Minibinder mutations against a DUF982 domain-containing protein from Rhodobacterales

The starting design was a 93-residue minibinder that lay against the target with its first two helices. Every effect on binding described here, like every structure, came from prediction rather than laboratory measurement.

Target sequence: MEIYWGEPMSFVISPEGEVKRFSTIEQAQYWLLRKWPVTDAARQSALGRLEAAMDCLGPVSEARRAFLHAACTAGFVPQEQAELPLAA

Starting binder: NNLSPEEKEEKRLREKIQGLGAAKQIFEITLSLFQEATSVEELESYYKNLMKGFETLKGAYKKVPEVIDLADYFMEEAEKAFKKRREELKAQQ

Backbone model:
């Protein structure tokens, strides 16, 4: 069973506008290990934070943040929810 | 093209909001990573890759001038921040 980490994280991964959606920690980990276009400290940090979250040794929120940073240094563009309410 | 006029307008507004938000997120992360870098080599790697991210953003939102303008502004500001941080790191080592 894959671990869902809250709302899916989506990124534009090409200038043509292709979007990849990451719904689980395992999907993110797979891409970091097998499909990542760079090798940098942000990638290594994301791998560590994802593993900690999978082992219940770290919070999911830190895994999501580390993955966001790694995706940005990979050249992916975050696709935020356009209508996310600020305060009800 | 199967969208109603209302659906087309909502899609256009959503695309604009998403692109502006993405530009802001990339810029905030850029500044954060520049401060976290501990060597000129690491800083230069982040700069190179994050500028590619802004180029991807501009490609994906090429029909949204507001996003293009903001990305260009942030790329200029990122270059200034990069140069300042590079000098700080050189002075440390």

On the binder's first helix, Arg14, Ile17 and Gln18 met target Ala82, Gln25 and Ile26 covered the target's Val77 to Glu80 stretch, and Ile29 rested on target Leu68, His69 and Cys72. On the second, Tyr46, Asn49 and Leu50 gathered around target Thr73, while Thr56, Leu57 and Ala60 reached the target loops around Pro15 and Val77. Each step mutated the working design, the best binder so far.

1. The Gly21 to Ala, Thr56 to Phe variant was predicted to lose affinity. Ala21 found target Glu80, and Phe56 spread onto target Val12 and Pro15. The ring could not make threonine's hydrogen bond to the target Gly75 backbone, which may have outweighed the added packing.

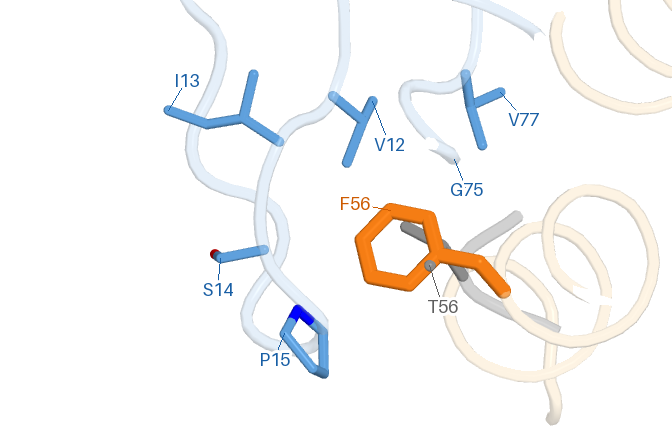
Thr56 to Phe near target Val12, Pro15 and Gly75, with the old side chain gray, the new one orange and target residues blue. Here and below, any dashes link polar atoms that lie close in one sampled model; the description keeps to bonds found in a majority of the models.

2. Gly21 to Ala with Gln25 to Asn: predicted binding was sharply down against the working design. Ala21 only grazed target Glu80. The shorter Asn25 kept target Pro78 but lost glutamine's packing and hydrogen bond with Glu80.

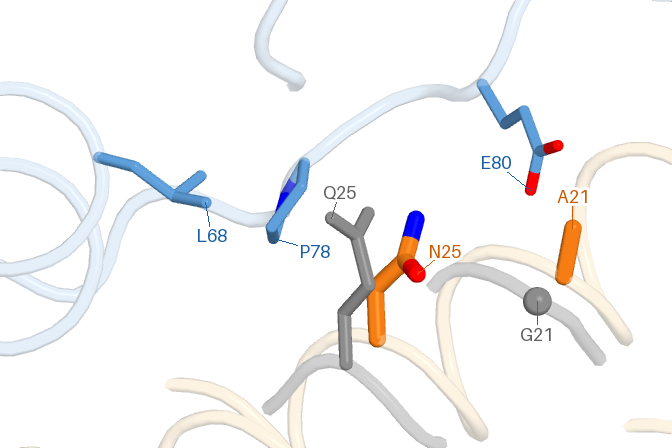
Gln25 to Asn and Gly21 to Ala beside target Pro78 and Glu80.

3. With Gln18 to Glu and Leu50 to Glu, modelled target engagement was greatly reduced, and the binder could not be placed reliably. Gln18 had hydrogen-bonded to the target Glu80 backbone, and Leu50 had packed against target Cys72 and Thr73. Negative charge plausibly suited one or both sites poorly.

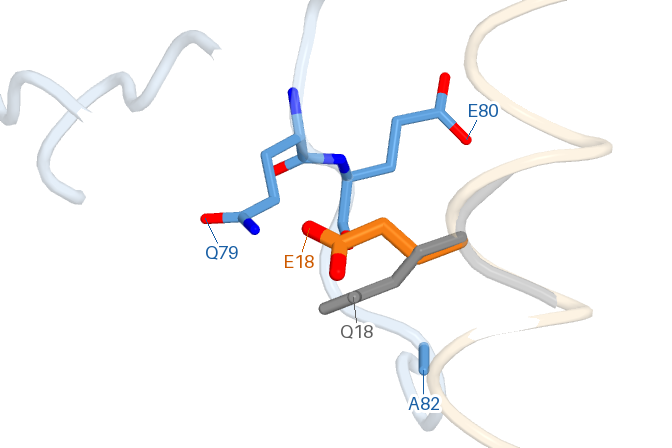
Gln18 to Glu, laid onto the earlier pose, near target Gln79, Glu80 and Ala82.

4. The Ile26 to Val variant was predicted to gain affinity and became the working design. The smaller side chain kept target Pro78 but left Val77. Binder Asn49 gained a hydrogen bond to the target Thr73 backbone, while Gln25 lost its bond to target Glu80. This exchange did not clearly explain the gain.

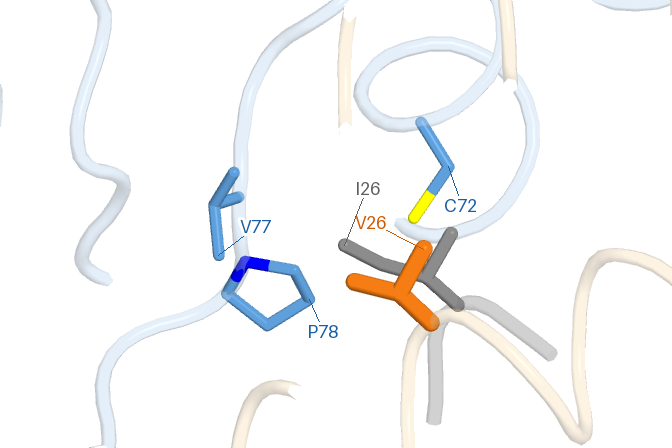
Ile26 to Val beside target Val77 and Pro78.

5. Val26 to Phe with Thr56 to Arg: computed binding was down. Phe26 added target Cys72, and Arg56 hydrogen-bonded to the target backbone at Ile13 as well as Gly75. Binder Glu36 also bonded to target His69. However, binder Ala60 lost its backbone hydrogen bond to target Pro15, a possible cost of fitting the larger side chains.

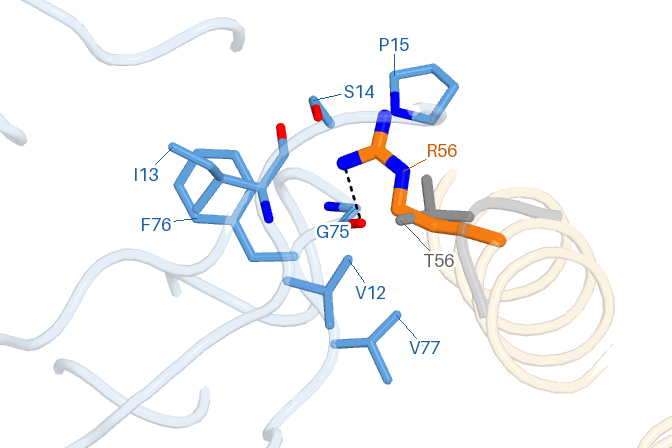
Thr56 to Arg among target Val12, Ile13, Ser14 and Gly75.

6. Together, Ile17 to His, Glu36 to His and Asn49 to Tyr reduced modelled engagement. Position 17 had no stable contact before or after. His36 gave up a salt bridge with target Arg65, and Tyr49 traded the bond to the target Thr73 backbone for packing on target Val38 and Ala74. Binder Thr56 also lost its bond to target Gly75, so lost polar pairings were a likely cause.

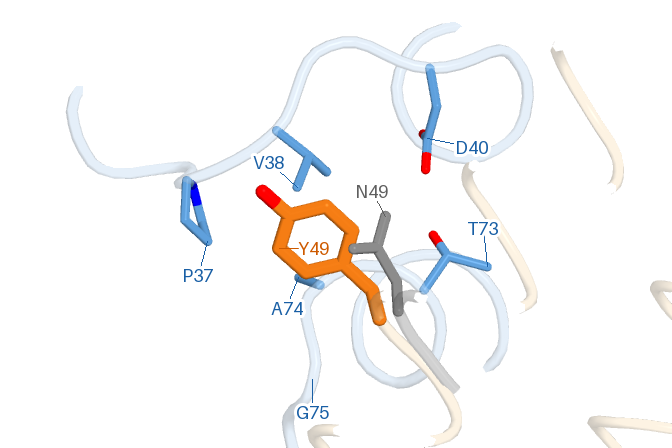
Asn49 to Tyr near target Val38, Thr73 and Ala74.

7. The Gln25 to Asn, Thr56 to Arg variant was predicted to lose much of its affinity. Asn25 merely brushed target Pro78, where glutamine had packed. Arg56 bonded to the target backbone at Ala74 and Gly75 but left Val77, and the backbone link from binder Ala60 to target Pro15 broke.

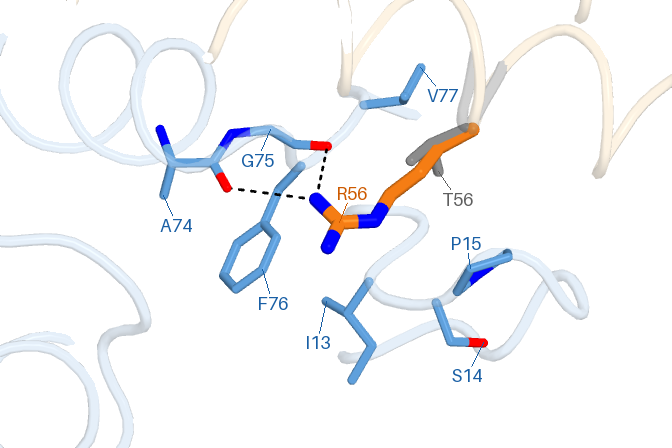
Thr56 to Arg beside target Ser14, Ala74 and Gly75.

8. Thr56 to Arg with Gly59 to Ala: predicted binding was down. Arg56 touched only target Ser14, without threonine's hydrogen bond, and Ala59 lost glycine's faint contact with target Pro15. Binder Ala60 again lost its backbone link, suggesting that arginine fitted this pose poorly.

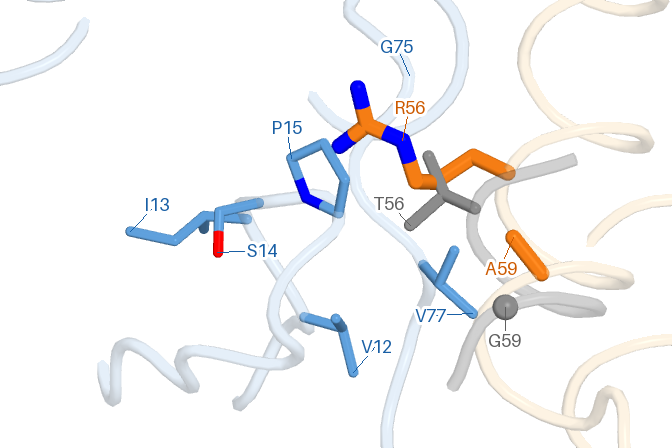
Thr56 to Arg and Gly59 to Ala near target Ser14 and Pro15.

9. The effect of Gly59 to Trp on modelled engagement was a large reduction. Tryptophan packed on target Pro15 and bonded to its backbone, but binder Ala60 lost its own bond there and Thr56 came off target Ser14. The bulky ring probably displaced its neighbors from the loop.

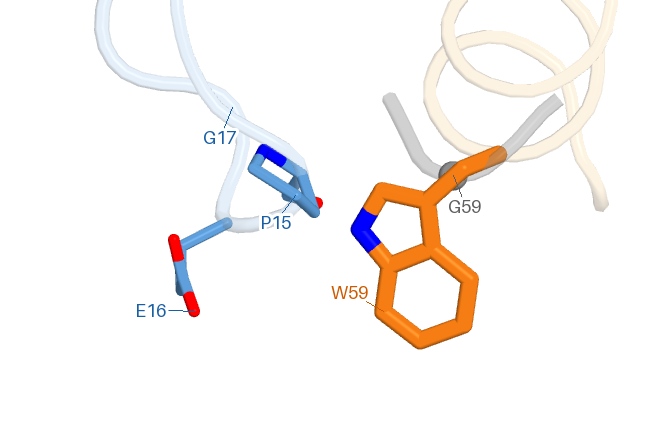
Gly59 to Trp beside target Pro15, Glu16 and Gly17.

10. The variant with Gln25 to Asn, Leu50 to Gln and Thr56 to Arg was predicted to gain affinity, and all three mutations were carried forward. The pose shifted. Asn25 and Gln50 made only light contact, but Arg56 lay along target Val12 to Ser14, Gly75 and Phe76, bonding to the Ile13 and Gly75 backbones. Binder Glu36 bonded to target His69, and Ala60 packed on target Val12. Only Gln50 distinguished this variant from step 7, so giving up leucine's packing on target Cys72 may have let the binder settle where arginine fitted.

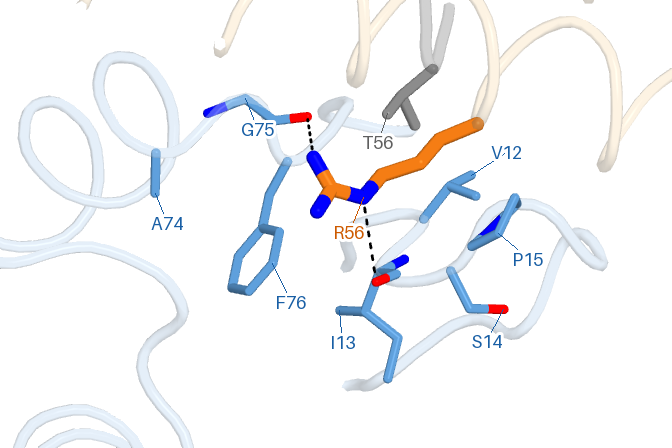
Thr56 to Arg among target Val12, Ile13, Gly75 and Phe76.

11. Asn25 to Asp, Leu33 to Phe and Glu55 to Gln: computed binding was far down. The pose moved again, and none of the new residues held a stable contact. Leu33's packing on target Thr73 vanished, along with the bond from binder Glu36 to target His69. No single mutation could be blamed.

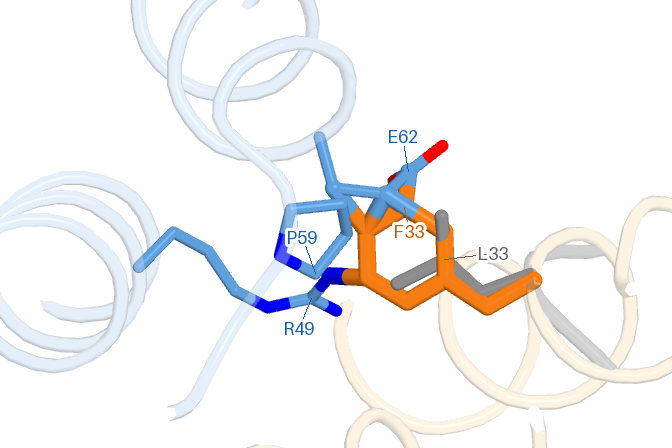
Leu33 to Phe, with the old binder laid onto the new pose, near target Arg49, Pro59 and Glu62.

12. With Ser32 to Val, Tyr46 to Gln and Gly59 to Trp, modelled engagement was greatly reduced. Val32 packed more firmly on target Leu86, and Gln46 still touched target Thr73. Trp59 covered target Pro15 to Gly17 while binder Arg56 lost target Phe76, echoing the apparent crowding in step 9.

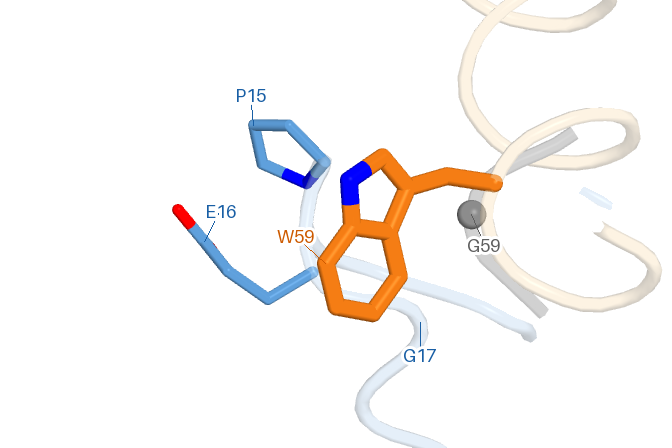
Gly59 to Trp against target Pro15, Glu16 and Gly17.

13. The Glu36 to Leu variant was predicted to lose affinity heavily. Glutamate had packed against target His69 and hydrogen-bonded to it, whereas leucine only skimmed target Leu86. As a lone mutation, it pointed to the value of a polar partner for the histidine.

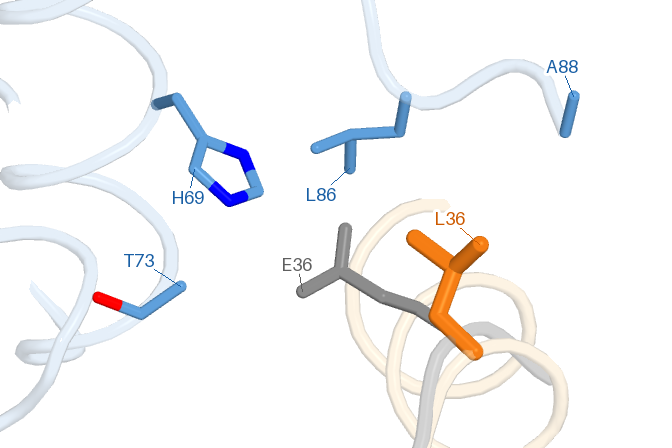
Glu36 to Leu near target His69 and Leu86.

14. Arg56 to Met with Gly59 to Asn: predicted binding was sharply down. Met56 kept target Val12 to Ser14 but lost Gly75, Phe76 and the backbone hydrogen bonds, which its side chain could not donate. A new bond from Asn59 to the target Pro15 backbone apparently did not compensate.

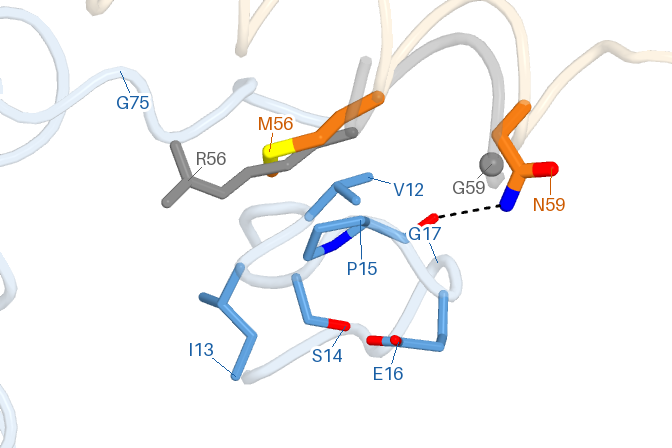
Arg56 to Met and Gly59 to Asn near target Ile13, Pro15 and Gly75.

15. Together, Glu36 to Asp, Arg56 to Lys and Ala60 to Leu greatly reduced modelled engagement and left no trustworthy pose. The charges were preserved, but aspartate has less reach, lysine lacks arginine's broad hydrogen-bonding head, and leucine needs more room than Ala60 took against target Val12. Any of these could have been responsible.

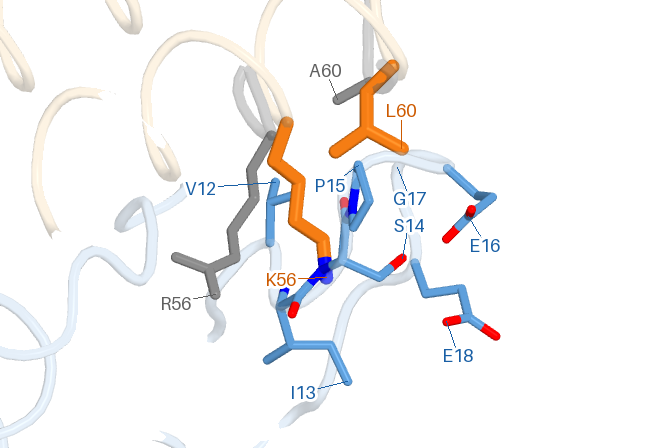
Arg56 to Lys and Ala60 to Leu, laid onto the earlier pose, near target Val12, Ile13 and Pro15.

16. The Val26 to Phe, Gly59 to Ala variant was predicted to gain affinity and became the working design. Phe26 kept target Val77 and added Gly75, while Ala59 turned a glancing contact with target Glu16 into packing. Binder Ala60 reached target Gly17, and Tyr61 bonded to target Gln79. Both mutations had appeared in losing combinations (steps 5 and 8), so their benefit may have depended on the shifted pose or on each other.

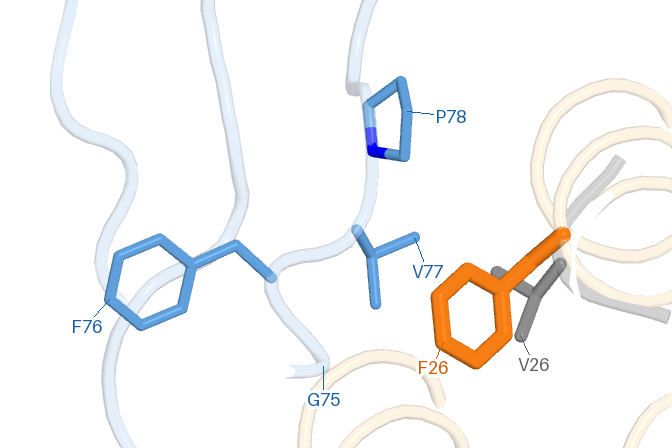
Val26 to Phe beside target Gly75 and Val77.

17. Ile29 to Trp with Ala59 to Arg: computed binding was far down. Trp29 kept target Cys72 and reached Pro85, but lost isoleucine's packing on Pro78 and Leu84. Arg59 spread across target Pro15 to Gly17. Either side chain may have been too large for its site.

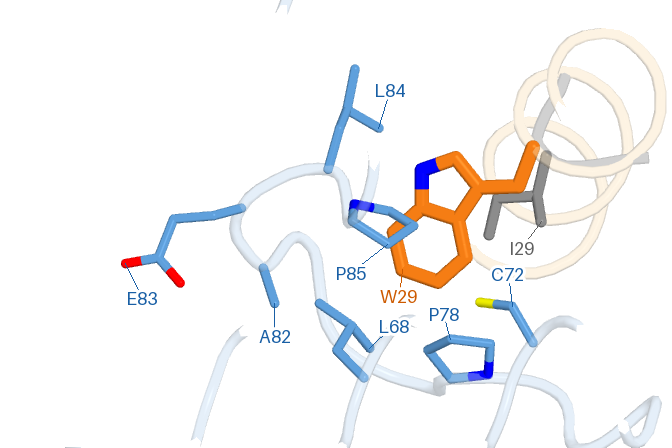
Ile29 to Trp among target Cys72, Pro78, Leu84 and Pro85.

The best design came from step 16 and carried Gln25 to Asn, Ile26 to Phe, Leu50 to Gln, Thr56 to Arg and Gly59 to Ala. It was predicted to bind far better than the start, with a confidently modelled interface.

Final binder: NNLSPEEKEEKRLREKIQGLGAAKNFFEITLSLFQEATSVEELESYYKNQMKGFERLKAAYKKVPEVIDLADYFMEEAEKAFKKRREELKAQQ

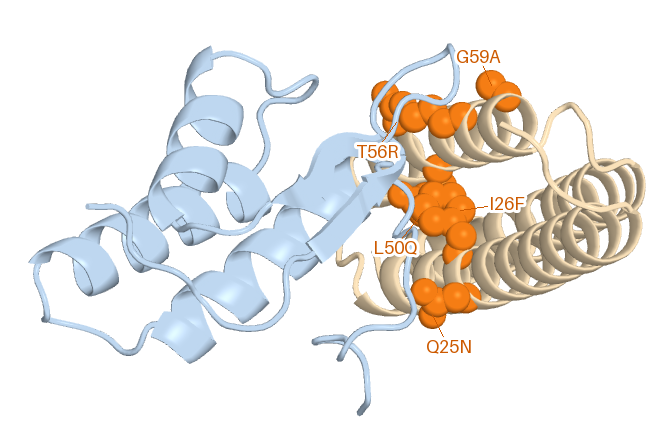
The final complex, with the target pale blue, the binder pale orange and side chains that differ from the start as orange spheres.

The predictions favored a hydrophobic center, with binder Phe26, Ile29 and Leu57 covering target Cys72, Val77 and Pro78, and binder Leu33 and Tyr46 on target Thr73. Around it they favored well-placed polar groups: binder Glu36 for target His69, Asn49 for the target Thr73 backbone, and Gln18 and Tyr61 for target Gln79. Binder Arg56 bridged the target's Val12 to Ser14 stretch and the backbone at Ala74 and Gly75, but featured in a gain only alongside the neutral, polar Gln50. Small residues at binder positions 59 and 60 suited the target surface from Val12 to Gly17.

The clearest things to avoid were tryptophan at binder position 59 and leucine at 36. Acids at 18, 25 or 50, aromatics at 29 or 33, and methionine or lysine at 56 also fared poorly, though only in combinations. Added packing tended not to improve predicted binding when it cost an existing hydrogen bond.